# A nanobody against NapD, change by change

The target, the chaperone NapD from Burkholderiales (possibly one domain of it): MTLPPTSGSSPPAELAPEIHIAGVLVHCRPAALARVERSVAALERAEPFQSSDDGKLVVVVESASSAGVVETIDAMRELPGVLDVSLVYQHAEPASSLEQEIDP

The starting nanobody, numbered sequentially like the target: QVQLVESGGGLVQAGGSLRLSCAASGFTGSVWRMEWYRQAPGKEREGLAQIDANGHGTRYADSVKGRFTISRDNAKNTVYLQMNSLKPEDTAVYYCNVLLLGEGLRPVRYWGQGTQVTVSA

Modelled complex:
Amino acid sequence: MTLPPTSGSSPPAELAPEIHIAGVLVHCRPAALARVERSVAALERAEPFQSSDDGKLVVVVESASSAGVVETIDAMRELPGVLDVSLVYQHAEPASSLEQEIDP
Amino acid sequence: QVQLVESGGGLVQAGGSLRLSCAASGFTGSVWRMEWYRQAPGKEREGLAQIDANGHGTRYADSVKGRFTISRDNAKNTVYLQMNSLKPEDTAVYYCNVLLLGEGLRPVRYWGQGTQVTVSA
């Protein structure tokens, strides 16, 4: 018999926690950049990462679910001074032990 | 070519302290997140500490909270792990990794080669 060996404690793969990470581009007028950056930093799931003086702000969004990414993007669209929010890249990966406490 | 070089490992007595460093080079773009992991022989790699770009978003594994402190120097693209009150159970190879936002804002993860930490009773 050549069955592959099985572990006595295999966890179910479909229930493994995930972390969703999105690169987001926020456009605002240059004069509003500092205010928008502060407003984005106040959002729980968003971290301003880089900005340019022409009013572009790169934001990383991190959530336990794709719904959390969408909700955060929608919240950014409503911030005063924001002209546009574009999702540039998103993927999901297995959450590490450090990431498993992140709110969905 | 991205390189991560860990340093600061070695032999230390229980109760002692070590400071690990990890310098990242050979890339364009910016480092969003830096982390420390460890792996003891026969065990799975364990995440220990994480620090985000502005140095304020930190997370720690319960096994090291209060004893280990992560910090970073963005000018040098270097992450540090200050390890205090070391125990024999902390004996492991310690790895850093970095998460870059690359082209198209795509996160890419790179791992270092590791540095041995041995804590004697």
């Amino acid at each position: 018999m050549t069955l592959p060996p099985t572990s006595g404690s295999s966890p179910p793969a479909e229930l493994a926690p995930e972390i969703h990470i999105a690169g987001v581009l926020v456009h605002c007028r240059p004069a509003a950049l500092a205010r928008v950056e502060r407003s984005v930093a106040a959002l729980e799931r968003a971290e301003p990462f880089q900005s340019s003086d022409d009013g572009k702000l790169v934001v990383v969004v991190e959530s336990a679910s794709s719904a959390g990414v969408v909700e955060t993007i929608d919240a950014m669209r409503e911030l005063p001074g924001v002209l546009d929010v574009s999702l540039v890249y998103q993927h999901a990966e297995p959450a590490s032990s450090l990431e498993q406490e992140i709110d969905p | 070519q991205v390189q991560l070089v860990e340093s600061g490992g070695g032999l230390v007595q229980a109760g002692g302290s070590l400071r690990l460093s990890c310098a990242a080079s050979g890339f364009t773009g910016s480092v969003w997140r830096m982390e420390w992991y460890r792996q003891a022989p026969g065990k799975e790699r364990e995440g220990l500490a994480q620090i985000d770009a502005n140095g304020h978003g930190t997370r720690y594994a319960d096994s090291v909270k209060g004893r280990f402190t992560i910090s970073r120097d963005n000018a040098k693209n270097t992450v540090y792990l200050q390890m205090n009150s070391l125990k024999p159970e902390d004996t492991a190879v310690y790895y850093c990794n970095v998460l870059l936002l690359g082209e198209g804002l795509r996160p890419v993860r790179y791992w270092g080669q590791g540095t041995q930490v041995t804590v004697s009773a």

All structures and binding effects here were computed, not measured, and may be mistaken.

## p.Asp52Asn

The binder's Asp52, in CDR2, lay against the target's Glu47, pressing one carboxylate close to another. With asparagine there, predicted binding was stronger. The amide kept the packing and hydrogen-bonded to Glu47, probably turning a repulsion into an attraction at almost the same size. This mutant became the incumbent.

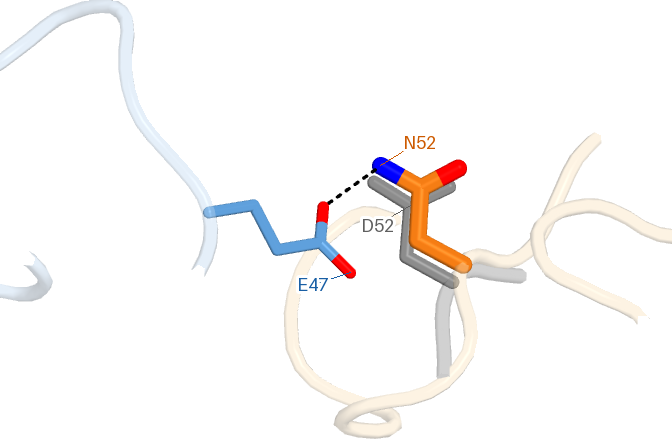
The change p.Asp52Asn beside the target's Glu47, with the old side chain gray, the new one orange and target residues blue. The close-ups each come from a single predicted structure, whose polar contacts are dashed; the text goes by what most predictions agree on, which may be fewer bonds.

## p.Gly47Ala

The binder's framework Gly47 only grazed Ser97 and Leu98 on a target helix. Alanine brought a predicted gain. Its methyl group rested on Leu98, plausibly filling a small hydrophobic gap, and the change was carried forward alongside Asn52.

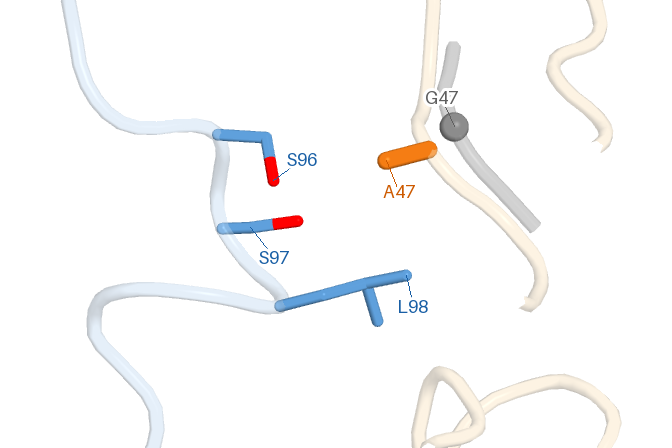
The change p.Gly47Ala with the target's Ser96, Ser97 and Leu98.

## p.Ala47Thr/p.Leu101Pro

The binder's new Ala47 touched the target's Leu98, while Leu101 in CDR3 covered the target's Phe49 and Val60. Computed binding went down sharply, and the mutant could not be placed reliably. Threonine may have crowded the helix, or proline may have distorted CDR3 and removed hydrophobic contact; the two could not be separated.

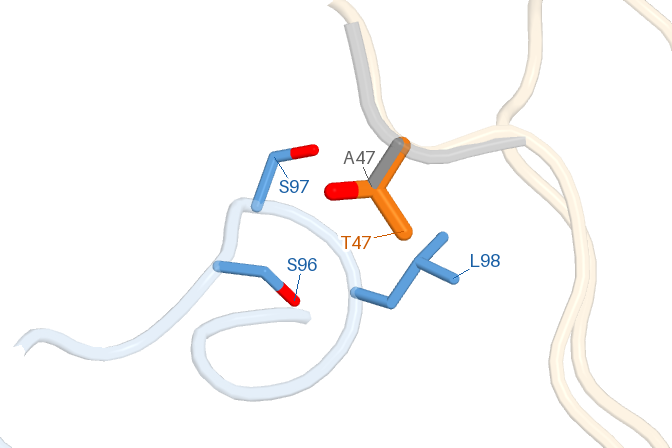
The change p.Ala47Thr, laid onto the earlier pose, with the target's Ser96, Ser97 and Leu98.

## p.Ser30Met/p.Arg109Phe

In CDR1, Ser30 touched the target's Phe49 and hydrogen-bonded to its Gln50; in CDR3, Arg109 formed a salt bridge with the target's Glu93. The result was a large predicted loss, with no trustworthy model of the complex. Neither hydrophobic replacement could reproduce the original polar interaction, so either might have been responsible.

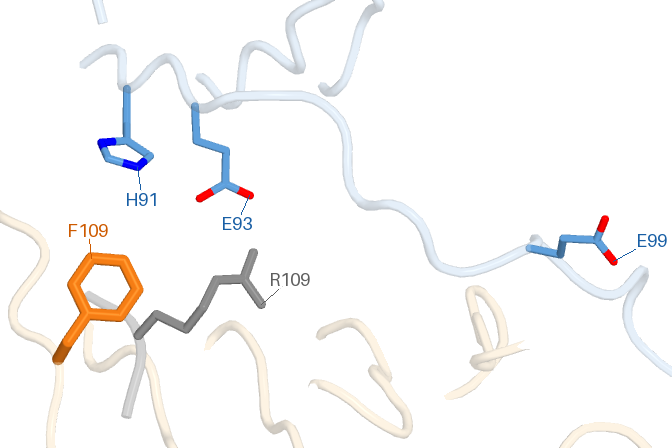
The change p.Arg109Phe with the target's His91, Glu93 and Glu99.

## p.Arg109Tyr

Here the binder's Arg109, partner of the target's Glu93, was changed alone. Predicted affinity fell steeply. Tyrosine still hydrogen-bonded to Glu93, but the charge pairing was gone, and the binder's Arg33 also lost its salt bridge to the target's Glu99. A neutral donor was apparently a poor substitute for a cation on this acidic stretch.

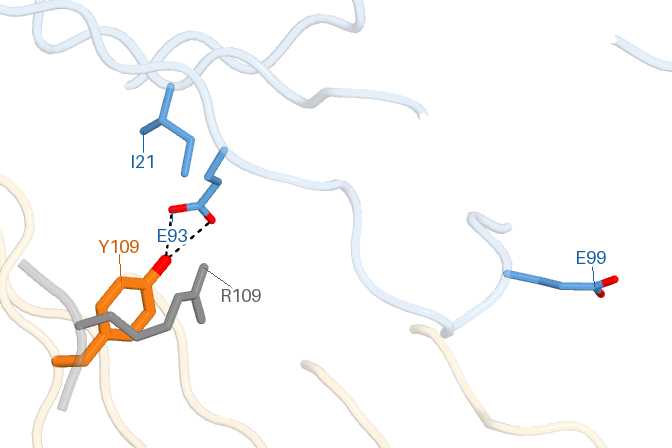
The change p.Arg109Tyr with the target's Ile21, Glu93 and Glu99.

## p.Ala49Leu

The binder's framework Ala49 made only glancing contact with the target's Leu98. The leucine mutant underperformed in silico. It gained no real grip on Leu98, and the bridge from binder Arg33 to target Glu99 disappeared. The extra bulk may have shifted how the nanobody met the helix.

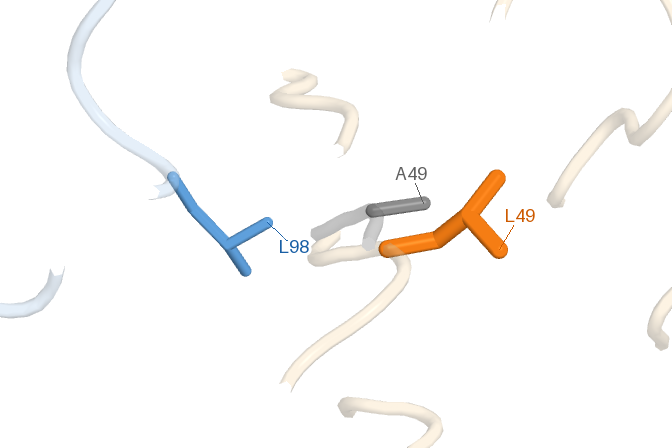
The change p.Ala49Leu with the target's Leu98.

## p.Gly104Ser

Gly104 in CDR3 brushed the target's Val88 and Tyr89. Serine left predicted binding essentially unchanged. It stayed just as peripheral, suggesting that this position had room for a side chain but offered no partner for a hydroxyl. The incumbent kept its glycine.

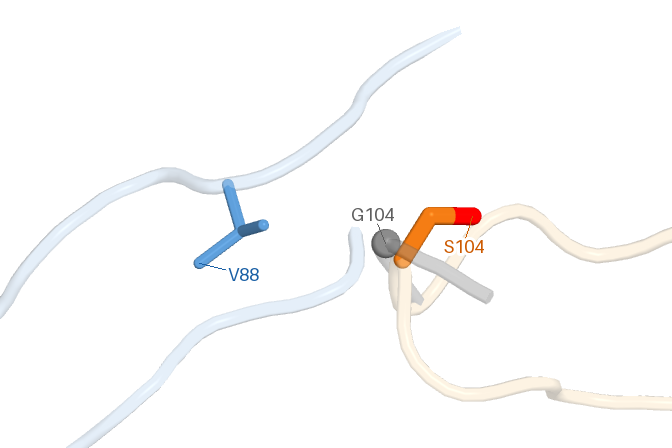
The change p.Gly104Ser with the target's Val88.

## p.Ser30Leu

This time the binder's Ser30, which touched the target's Phe49 and hydrogen-bonded to its Gln50, was replaced by itself. Predicted binding was weaker. Leucine leaned on both residues but could not make the hydrogen bond, and a salt bridge from binder Arg59 to target Glu62 also lapsed. The hydroxyl seemed worth more than added hydrophobic surface.

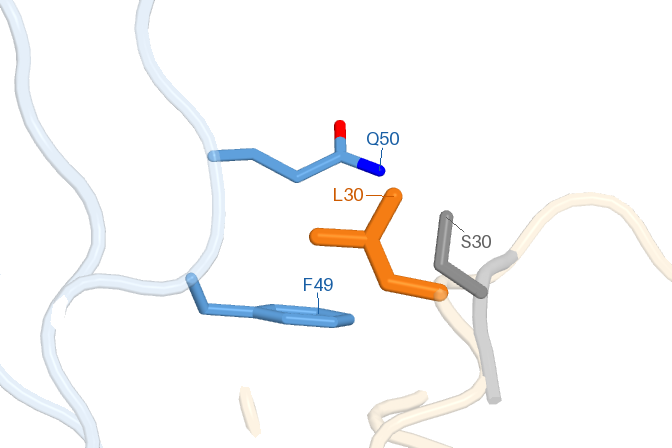
The change p.Ser30Leu with the target's Phe49 and Gln50.

## p.Asn52Glu/p.Gly102Glu

The binder's Asn52 hydrogen-bonded to the target's Glu47, whereas Gly102 in CDR3 had no consistent contact. This pair underperformed badly in silico. Glu52 put a negative charge back beside Glu47, and the neighboring CDR2 contacts rearranged, while Glu102 found no partner. Renewed repulsion was the likelier cause, although a cost from Glu102 could not be excluded.

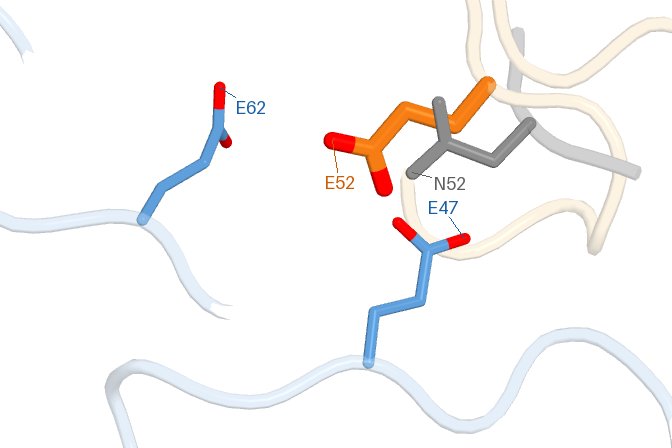
The change p.Asn52Glu with the target's Glu47 and Glu62.

## p.Pro107Tyr

Pro107 in CDR3 sat on the target's strand residues Ile21, Tyr89 and His91. With tyrosine, computed binding held about level. The ring reached the target's Val60 but gave up His91, and the binder's Leu101 lost touch with Val60. Contacts appeared to have been traded rather than added, and the change was not kept.

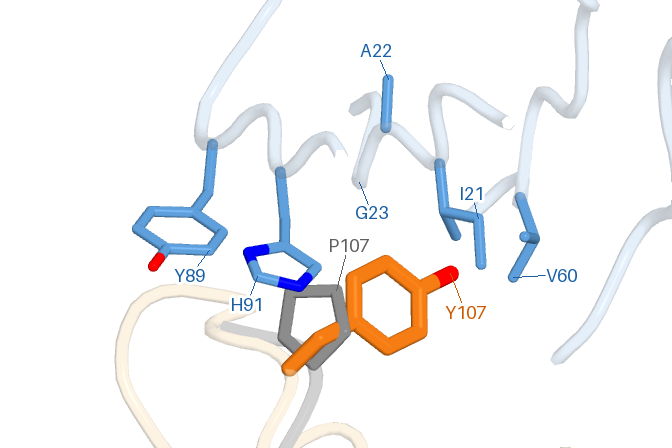
The change p.Pro107Tyr with the target's Ile21, Ala22, Gly23, Val60, Tyr89 and His91.

## p.Asn52Lys

The binder's Asn52, nestled against and hydrogen-bonded to the target's Glu47, was next exchanged for a cation. A large predicted loss followed. Lysine left Glu47 and paired with the target's Glu62, which the binder's Arg59 no longer bridged. The long side chain probably overshot its neighbor and competed for an acid that already had partners.

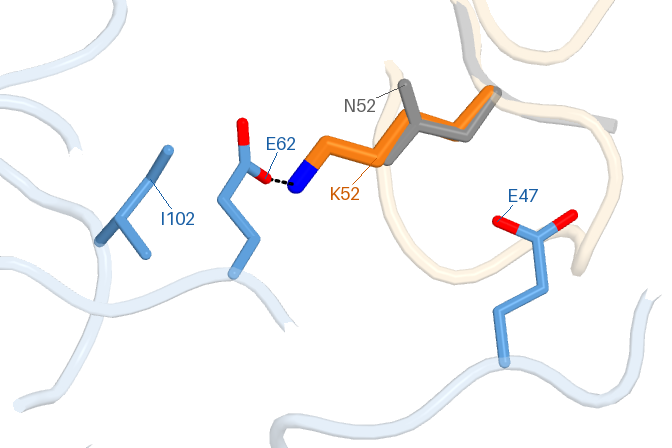
The change p.Asn52Lys, with the old binder laid onto the new pose, near the target's Glu47, Glu62 and Ile102.

## p.Leu48Val

The binder's framework Leu48 lay at the fringe of the target's Leu98. Predicted affinity scarcely moved with valine. The shorter side chain was equally marginal to the interface, which probably explained the indifference, and the incumbent stood.

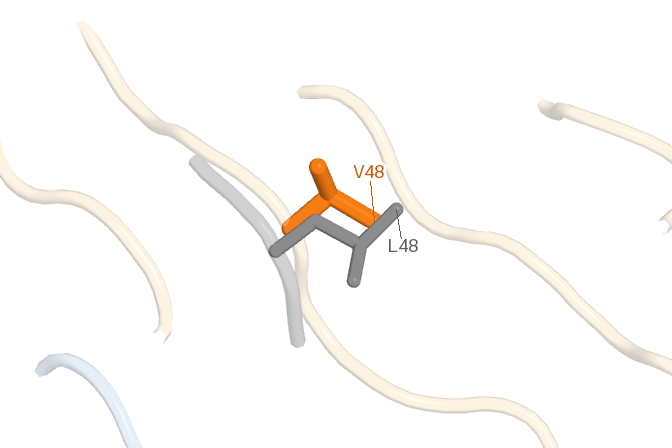
The change p.Leu48Val, with no target residue near enough to draw.

## p.Arg106Phe/p.Arg109Phe

In CDR3, Arg106 lay along the target's Tyr89 and Arg109 paired with its Glu93. Computed binding dropped heavily, and the docking became uncertain. Given the earlier tyrosine mutant, losing the charge at 109 could have been enough, leaving the effect of Phe106 unknown.

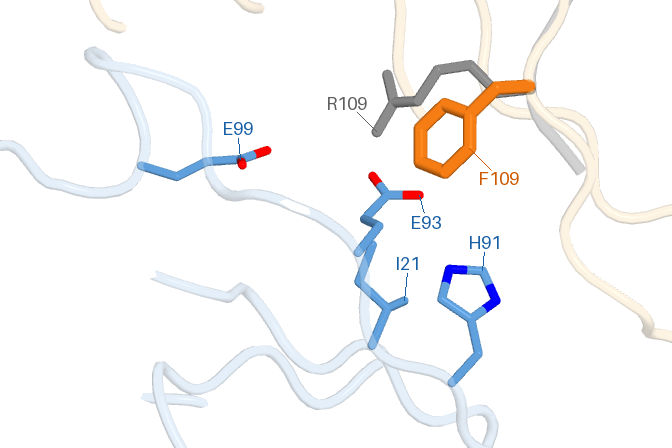
The change p.Arg109Phe, laid onto the earlier pose, with the target's Ile21, His91, Glu93 and Glu99.

## p.Asn52Tyr

An aromatic ring replaced the binder's Asn52, the hydrogen-bond partner of the target's Glu47. Predicted binding was far weaker, and no dependable arrangement emerged. Tyrosine was presumably too bulky. Taken with aspartate, glutamate and lysine, it suggested that this site suited a short, neutral hydrogen-bond donor.

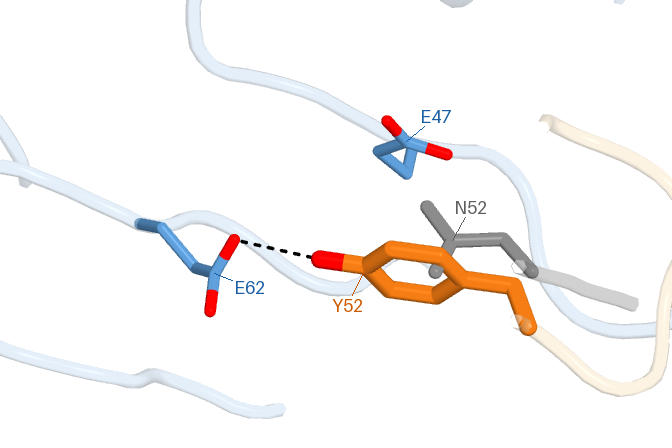
The change p.Asn52Tyr with the target's Glu47 and Glu62.

## p.Val31Leu

Val31 in CDR1 only skimmed the target's Phe49. The leucine mutant matched the incumbent in silico and was not adopted. Its longer side chain engaged Phe49 no more closely, so the position likely contributed little.

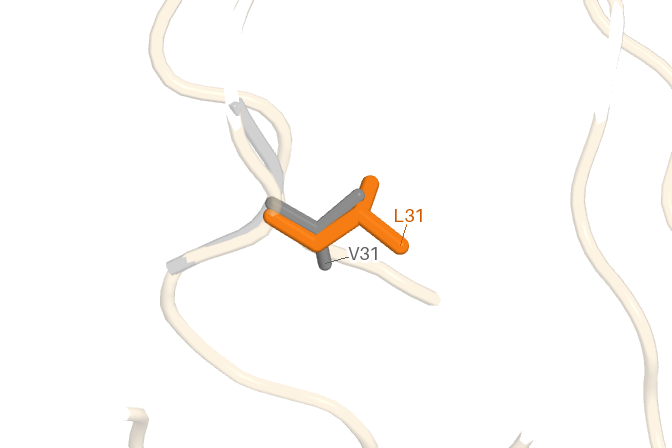
The change p.Val31Leu, with no target residue near enough to draw.

## p.Gly104Arg/p.Pro107Ile

Within CDR3, Gly104 grazed the target's Val88 and Tyr89, and Pro107 rested on its Ile21, Tyr89 and His91. Predicted affinity rose, and this mutant became the incumbent.

Ile107 kept proline's contacts, added the target's Val60 and made a backbone hydrogen bond to Tyr89, plausibly using the amide hydrogen that proline lacks. The binder's Leu101 moved from target Val60 to Val58, and Leu105 reached target Val24. Arg104 remained peripheral, though its charge may have suited the acidic target. The contacts pointed toward Ile107, but neither change was tested alone.

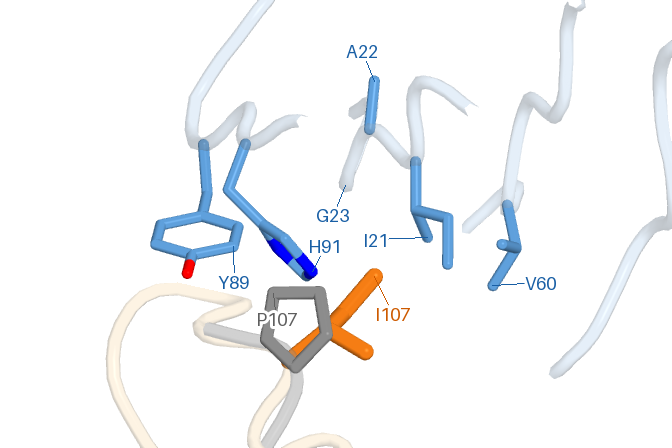
The change p.Pro107Ile with the target's Ile21, Ala22, Gly23, Val60, Tyr89 and His91.

## p.Leu48Ala

The binder's Leu48, still making only faint contact with the target's Leu98, was trimmed to alanine. There was no appreciable predicted gain or loss. The contacts stayed as they were, agreeing with the valine mutant that this side chain mattered little at the interface. Leucine was retained.

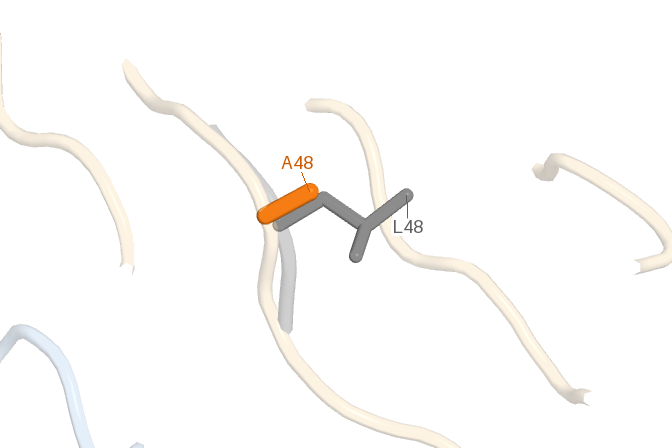
The change p.Leu48Ala, with no target residue near enough to draw.

## p.Arg106Lys

The binder's Arg106 ran alongside the target's Tyr89. Computed binding was about the same with lysine, which preserved that contact. Either long, positive side chain could apparently lie against the ring, and the incumbent kept arginine.

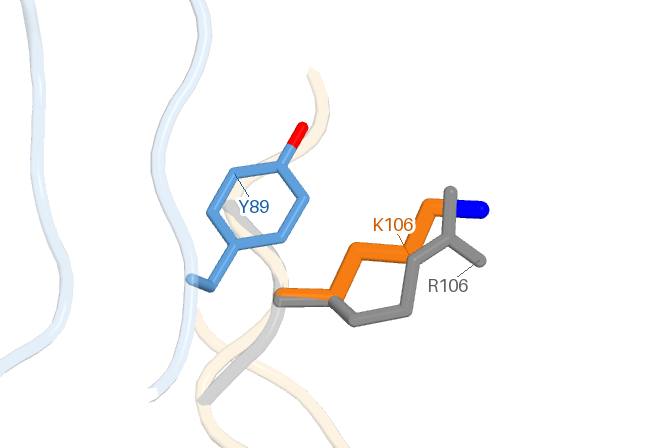
The change p.Arg106Lys with the target's Tyr89.

## The final design

The best design carried p.Gly47Ala/p.Asp52Asn/p.Gly104Arg/p.Pro107Ile. It showed a large predicted gain over the start, with a confidently modelled interface.

Its sequence: QVQLVESGGGLVQAGGSLRLSCAASGFTGSVWRMEWYRQAPGKEREALAQINANGHGTRYADSVKGRFTISRDNAKNTVYLQMNSLKPEDTAVYYCNVLLLGERLRIVRYWGQGTQVTVSA

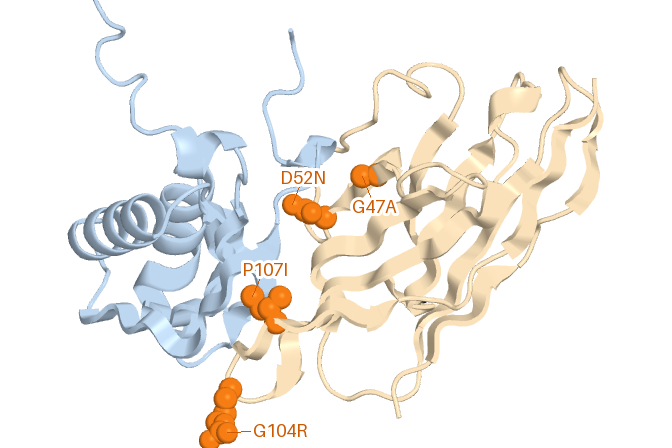
The whole final complex, with the target pale blue, the binder pale orange and side chains that differ from the start as orange spheres.

## What NapD wants from a binder

The predictions favored hydrophobic cover for the target's strands. The binder's Trp32, Leu101, Leu105 and Ile107 supplied it across target Ile21, Phe49, Val58, Val60, Val88 and Tyr89, with Ile107 also bonding through its backbone. A small alanine at binder position 47 suited the target's helical Leu98.

Around that core, the models favored precisely placed polar groups on the binder: Arg109 for target Glu93, Arg33 for target Glu62 and Glu99, Ser30 for target Gln50, and the short, neutral Asn52 for target Glu47. Binder positions 31, 48, 104 and 106 tolerated the modest changes tried.

The predictions argued against charge or bulk at binder position 52, an aromatic in place of Arg109, and leucine at 30 or 49. Proline at 101 was suspect too, though it was only seen in combination.